# Reading a nanobody interface on a HicB-like antitoxin

The surface this nanobody covers on its target, a HicB-like antitoxin domain protein, comprises strands, a neighboring loop and a helix bearing acidic and hydrophobic side chains. All structures and outcomes here are computed, by comparing modelled interfaces, and none is measured.

Target sequence: MIRTYQYYAIFNFAEDGINVTFPDLPGCITCGDSVDEALLMAKEALELFLDGEPVEDIPPPQWLMPELLNLKDKAYLIEASITYY

Starting nanobody: EVQLVESGGGLVQPGGSLRLSCAASGVTVSTVDIGWFRQAPGKGREFVATHLRHKGKWRTNYADSVKGRFTISRDNAGNSVYLQMNSLRAEDTAVYYCLFIGRRSDGGRRARYYWGQGTQVTVSS

Predicted structure:
């Protein structure tokens, strides 16, 4: 069975790259050197995070559009699909 | 068995400093990504600082609210991680948790997430 999950990630644009966090998933973190790379890294981090959690422990997405605190921040909706056997 | 034990929390006046420690056993600090998170009463656990390996290099990231005041560091010899907190403010009051993410040595598993039990930091007059 395949389940699809969608969470917003916050991309913080710093001098040395892009830092990625998920407000609804503490500990789901990564980084990238460009937006395209950071999108791929965010998907991978989300997949790793969700694959390591029992389904009952996965918090529902609650992010509301967009109380971004920094002009350098952008929100991206990240999708991950997890296969359950 | 992996265990992470935070210490160094306490009560401090605004403008003061604290140094949080996260001592690890069952895992080697030099092989994992690390971070500090905090949870204020009635709120979710939020990102504070991370030190992630990316393309063979370590990258440090701080939440905007703590930049310039907090410093994350590693002590590989003592198998520990630190968070130096300076110029503390009332809004820094929270339970602080360390996080270790083991990604690269797992072979068959992609990631393991280890959380400490937390240490309370209270900033109050």
């Amino acid at each position: 069975m395949i389940r699809t999950y969608q969470y917003y990630a916050i991309f913080n644009f710093a001098e040395d790259g892009i830092n990625v966090t998920f407000p609804d998933l503490p500990g789901c973190i990564t980084c990238g050197d460009s937006v395209d790379e950071a999108l791929l890294m965010a998907k991978e981090a989300l997949e790793l995070f969700l694959d390591g959690e029992p389904v009952e422990d996965i918090p529902p997405p609650q992010w509301l559009m967009p109380e971004l605190l920094n002009l350098k921040d952008k929100a991206y909706l990240i999708e991950a699909s997890i296969t359950y056997y | 068995e992996v265990q992470l034990v935070e210490s160094g929390g306490g009560l401090v006046q605004p403008g003061g400093s604290l140094r949080l420690s996260c001592a690890a056993s069952g895992v080697t600090v030099s092989t994992v990504d690390i971070g500090w998170f905090r949870q204020a009463p009635g709120k979710g656990r939020e990102f504070v600082a991370t030190h992630l390996r990316h393309k063979g290099k370590w990258r440090t990231n701080y939440a905007d609210s703590v930049k310039g005041r907090f410093t994350i560091s590693r002590d590989n010899a003592g198998n520990s991680v630190y968070l130096q907190m300076n110029s503390l403010r009332a809004e820094d009051t929270a339970v602080y948790y360390c996080l270790f993410i083991g990604r690269r040595s797992d072979g068959g598993r992609r990631a393991r997430y280890y959380w400490g039990q937390g240490t309370q930091v209270t900033v109050s007059s």

Numbering runs sequentially along each chain, without an antibody scheme. Initially, the binder's framework covers target P26 and G27, CDR2 lies along I29 to D33, and CDR3 reaches helical L48 and F49. Each candidate carries substitutions in the binder and is compared with the current lead, the best design so far.

## CDR3 and the CDR2 turn

I101V shortens a CDR3 side chain resting against target I29. The substitution is predicted to be harmless, and the lead stands. Valine only grazes G27, while binder Y113 gains contact there, so full contact with I29 seems dispensable at this position.

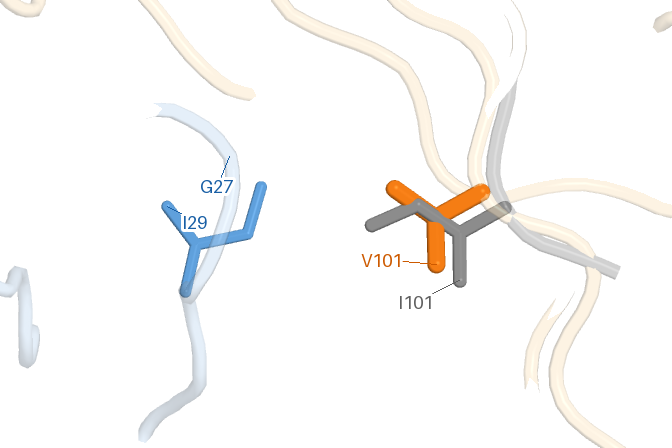
I101V near target G27 and I29, with the old side chain gray, the new one orange and target residues blue. Here and below, any dashes link polar atoms that lie close in one sampled model; some don't hold up in repeat predictions, and the text doesn't count them.

G56P+K57G alters CDR2 residues that have no lasting target contact. The calculation strongly disfavors it, and no reliable pose emerges. Proline restricts the backbone and glycine loosens it, so either could upset the turn.

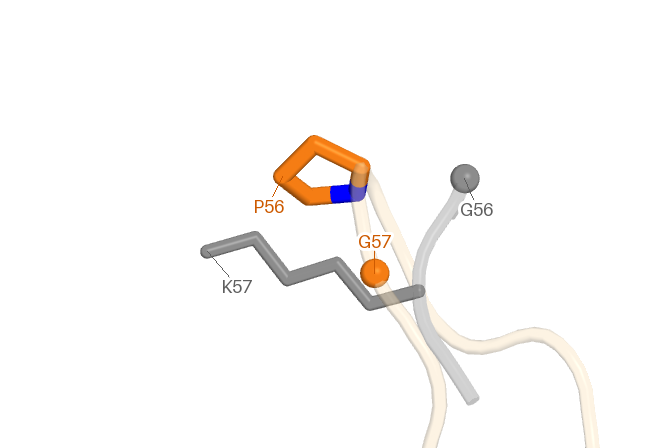
G56P+K57G, with no target residue near enough to draw.

R103Y replaces a CDR3 arginine that brushes target I29 and L48. Computed binding goes up, making this the current lead. Tyrosine only skims L48, and binder Y113 now meets G27. An uncharged ring may suit these hydrophobic surroundings, though direct contacts explain little.

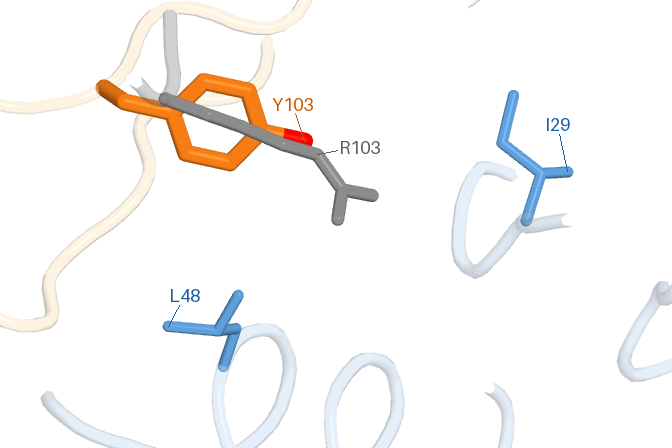
R103Y beside target I29 and L48.

R109S+R110L removes CDR3 arginines that form salt bridges with target E44 and D51, respectively. Predicted affinity is essentially unchanged, so the arginines stay. The replacements lightly touch L48 and D51, while binder A111 settles against L48. The bridges may be worth little because water competes for exposed charges.

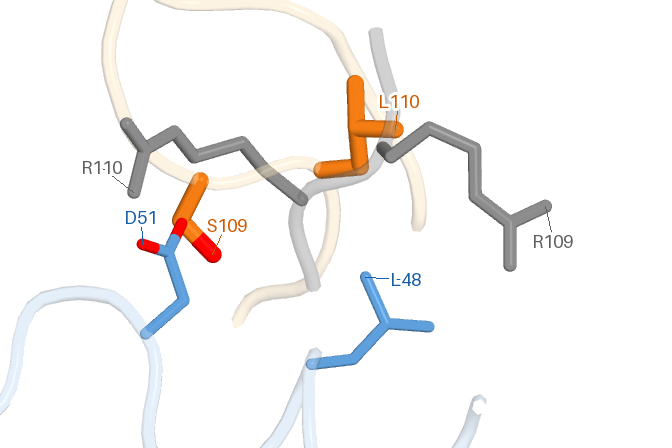
R109S+R110L near target L48 and D51, with the old binder overlaid on the new pose.

Y113I exchanges the CDR3 ring lying against target G27 and F49 for a branched side chain. This is expected to reduce affinity. Isoleucine keeps F49, but it and binder F37 and W115 all lose G27. A flat ring may fit better between loop and helix.

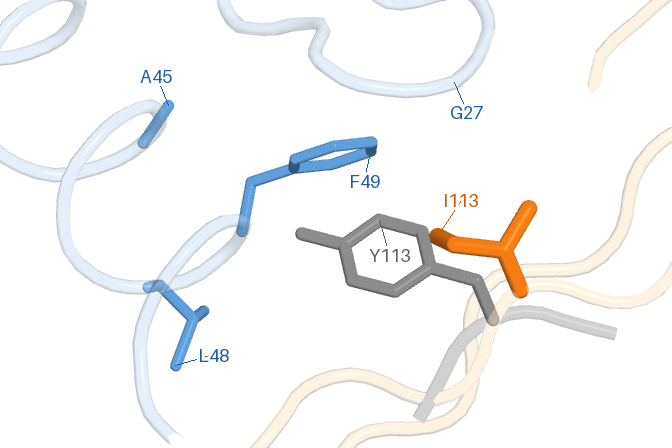
Y113I among target G27, A45, L48 and F49.

## Between the strands and the helix

L52I rearranges a CDR2 side chain that covers target I29 and T30. The calculation is indifferent, and leucine stays. Isoleucine covers the same residues, suggesting that similar size suffices, although binder H54 loses a hydrogen bond to E37.

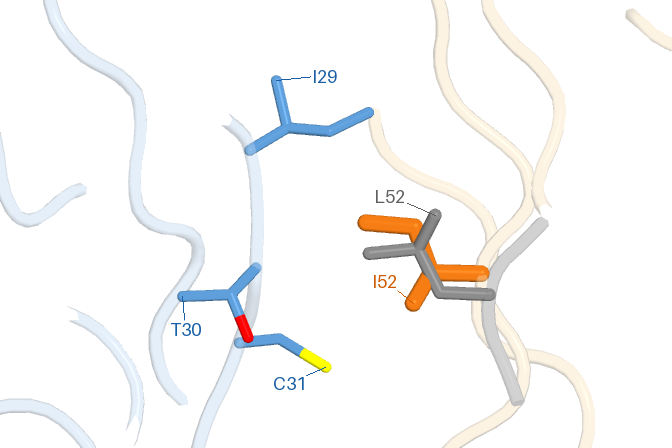
L52I against target I29, T30 and C31.

S105Y+R110K changes a CDR3 serine without steady target contact and the arginine paired with target D51. The result is a predicted gain, and both substitutions enter the lead. Lysine preserves the salt bridge, Y105 makes no stable contact, and binder A111 gains contact with L48. Neither substitution can be credited individually.

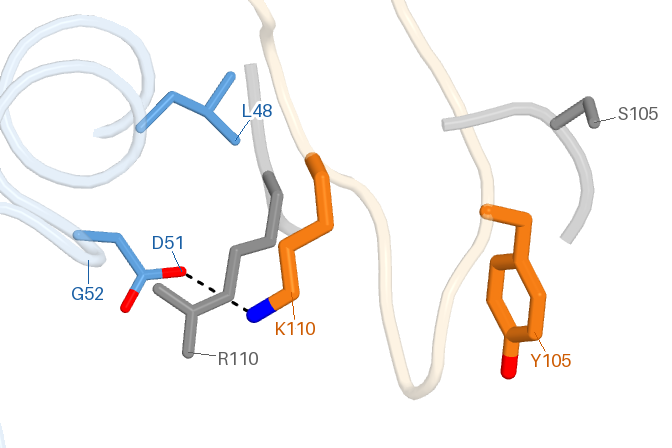
S105Y+R110K, with target L48, D51 and G52.

Y113F removes the hydroxyl from the ring touching target G27 and F49. Computed binding holds steady, and tyrosine remains. Phenylalanine retains F49 but not G27, suggesting that the ring matters more than the hydroxyl or the G27 contact.

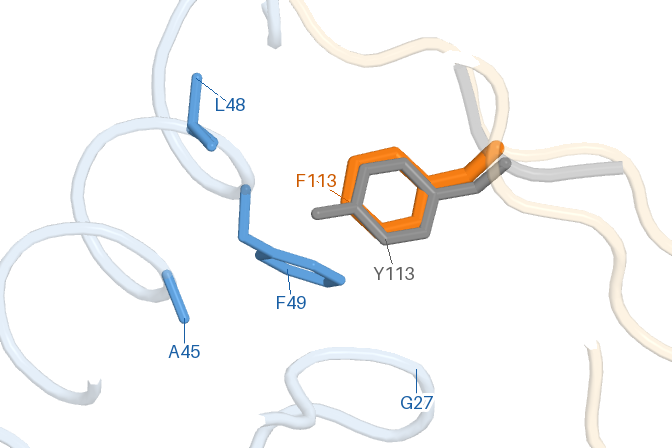
Y113F among target G27, A45, L48 and F49.

R59H+R109I alters both loops. In CDR2, R59 hydrogen-bonds to the backbone of target D16 and G32, touches C31 and pairs with D33; R109 currently leans on L48. The pair is predicted to be harmless but is not adopted. Histidine hydrogen-bonds to the D16 backbone and D33, perhaps standing in for arginine, while isoleucine scarcely reaches L48.

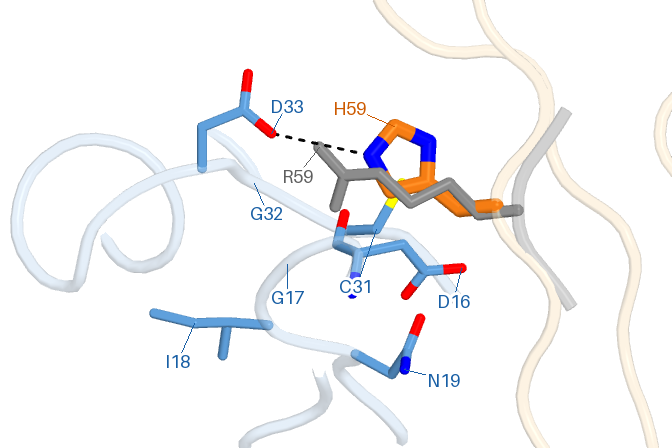
R59H beside target D16 to N19 and C31 to D33.

L52I+Y113R changes the leucine over target I29 and T30 and the tyrosine against G27 and F49. The calculation disfavors this candidate. These contacts all persist, and arginine adds a hydrogen bond to the F49 backbone. Since L52I alone was neutral on an earlier lead, losing the ring is the likelier cause.

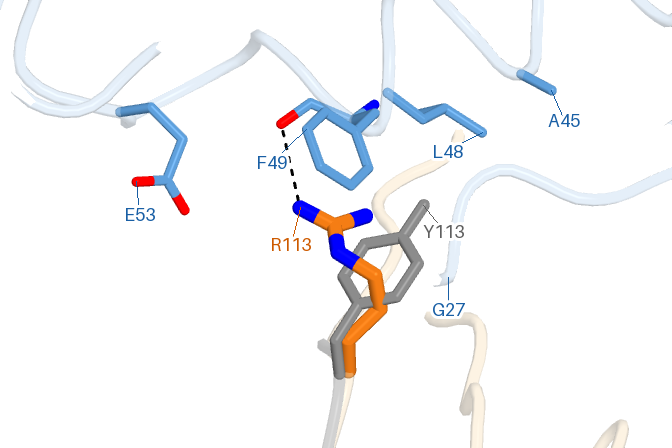
Y113R near target G27, A45, L48, F49 and E53.

## CDR2 along the strands

T50S removes a methyl group from a CDR2 residue pressed against target I29. It is expected to enhance affinity and joins the lead. Serine only brushes I29, but binder R59 gains a salt bridge with D16, and framework D64 a hydrogen bond to N12. The smaller residue may let the surfaces settle together.

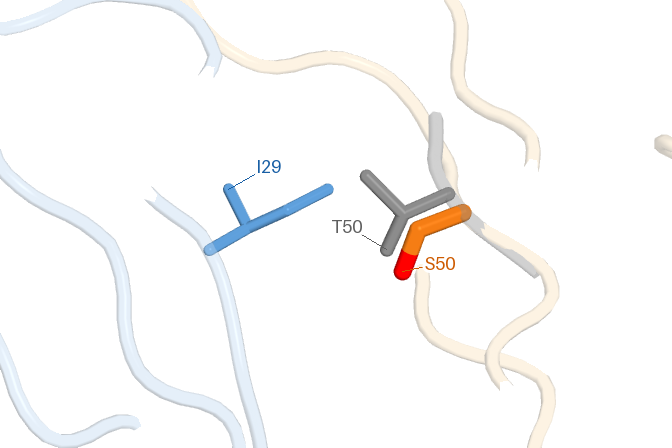
T50S next to target I29.

H54Y enlarges a CDR2 residue that touches target C31 and hydrogen-bonds to E37. There is no appreciable predicted change, so histidine stays. Tyrosine keeps those interactions, extends over G32, D33 and M41, and hydrogen-bonds to the D33 backbone. Binder R59 loses its D16 salt bridge, possibly offsetting the extra coverage.

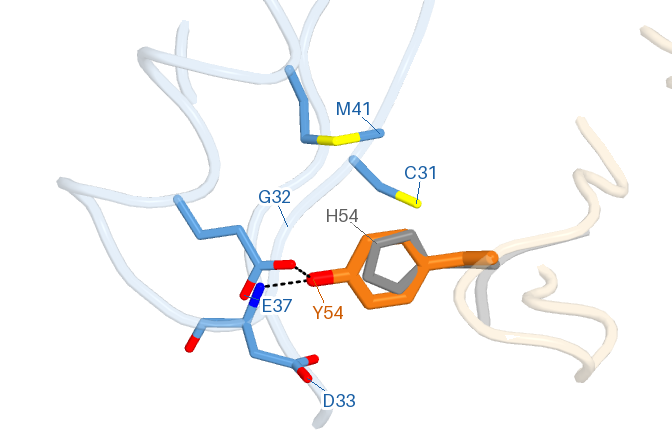
H54Y with target C31, G32, D33, E37 and M41.

R59H, now alone, replaces an arginine that touches target C31, bonds to the D16 backbone and forms salt bridges with D16 and D33. The calculation again shows no preference, and arginine remains. Histidine keeps the backbone bond and C31 contact and hydrogen-bonds to D33, so a hydrogen-bond donor may be enough here.

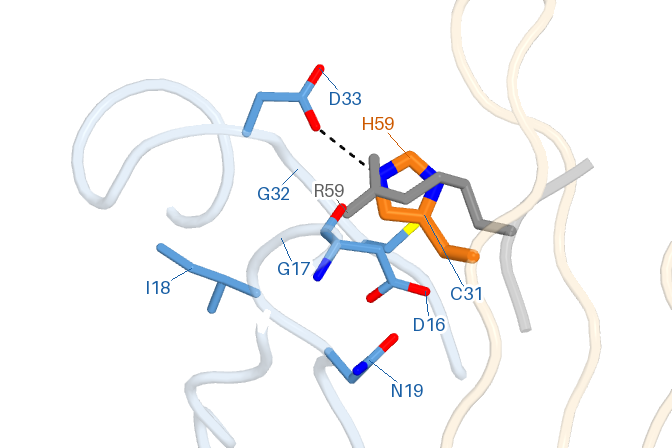
R59H with target D16 to N19 and C31 to D33.

## Around target I29, L48 and F49

Y103N puts a small polar residue in place of the ring skimming target L48. Computed binding goes down. Asparagine has no persistent contact, binder R109 and A111 leave L48, and R109 also loses E44. Tyrosine may therefore work by supporting the shape of CDR3.

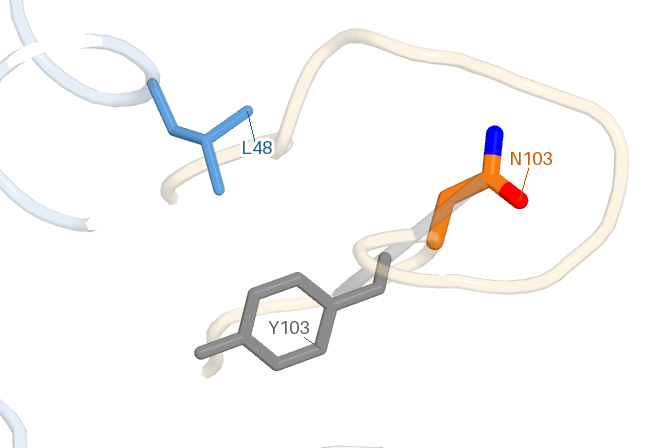
Y103N near target L48.

L52W introduces a bulky ring where leucine meets target I29 and T30. The predicted loss is large, and the binder cannot be placed with confidence. A site that accepts leucine or isoleucine probably lacks room for tryptophan.

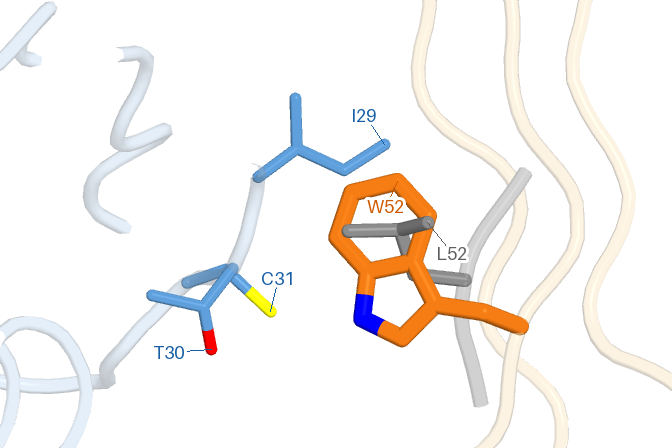
L52W beside target I29, T30 and C31.

I101W+Y103W enlarges the residue on target I29 and the one grazing L48. It is predicted to be very harmful. Both tryptophans lie against L48, while binder R109 loses L48 and E44, and D64 loses N12. Crowding is plausible, but either ring could be responsible.

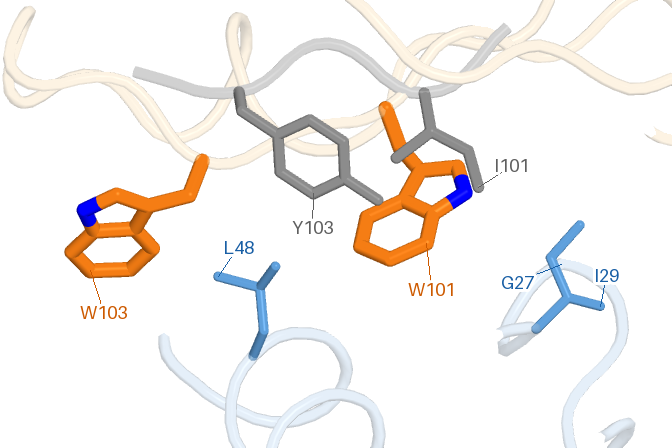
I101W+Y103W with target G27, I29 and L48.

K57G+A111G strips the side chains from a lysine without steady contact and the alanine against target L48. Affinity is expected to fall. G111 hardly reaches L48, and binder R109 and K110 lose their salt bridges. Lost packing or looser loops could be responsible. A pose survives here, hinting that K57G alone does not explain the collapse with G56P.

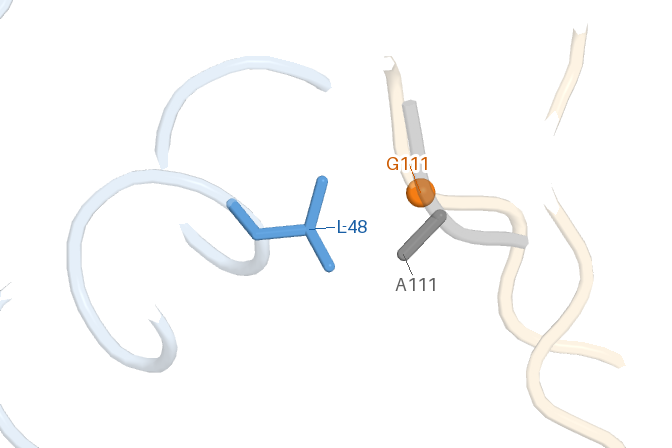
A111G beside target L48.

Y113L offers an aliphatic replacement for the ring against target G27 and F49. The outcome is a predicted loss. Leucine keeps these contacts, though binder K110 loses D51. Together with the other variants at 113, this suggests that aromatic shape matters beyond hydrophobic contact.

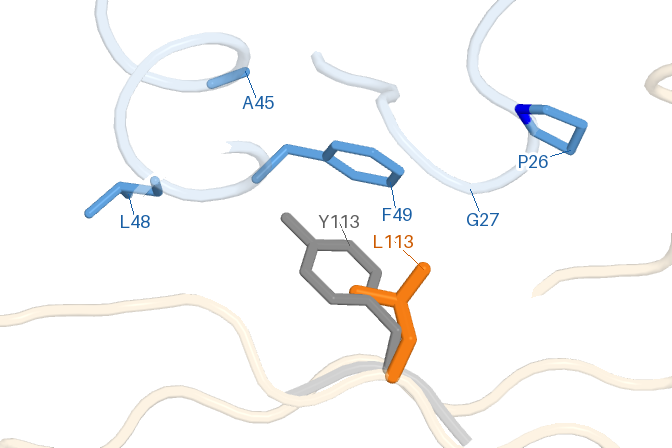
Y113L among target P26, G27, A45, L48 and F49.

## The whole interface

The best design is the lead established by T50S, carrying T50S+R103Y+S105Y+R110K. Its interface is confidently modelled, and the calculation strongly favors it over the start.

Final nanobody: EVQLVESGGGLVQPGGSLRLSCAASGVTVSTVDIGWFRQAPGKGREFVASHLRHKGKWRTNYADSVKGRFTISRDNAGNSVYLQMNSLRAEDTAVYYCLFIGYRYDGGRKARYYWGQGTQVTVSS

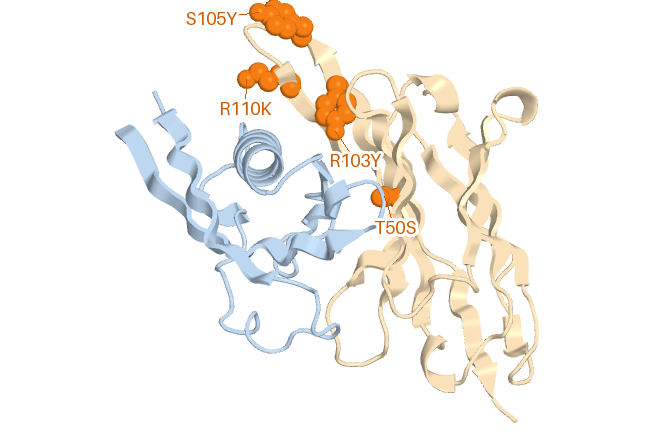
The final complex, target pale blue and binder pale orange, with side chains that differ from the start as orange spheres.

The predictions favor a close hydrophobic fit bordered by polar contacts. Binder F37, R45 and W115 cover the target's P26–G27 loop, with L99 on G27 and F47, N61 and D64 toward the strands, although none of these is varied. Around target I29, the preference is for small serine at binder position 50 and medium aliphatic residues at 52 and 101. At the helix, it is for an aromatic ring at 113 against F49 and tyrosine at 103 near L48. A111 and the Y105/K110 pair are worth retaining, though their individual contributions are unresolved.

Binder H54, K55 and R59 meet the acidic patch of target D16, D33 and E37. Positions 54 and 59 accept other hydrogen-bond donors, and the charges at 109 and 110 appear negotiable. The predictions argue against tryptophan at 52 or at 101 and 103 together, asparagine at 103, nonaromatic residues at 113, and the backbone-altering pairs G56P+K57G and K57G+A111G.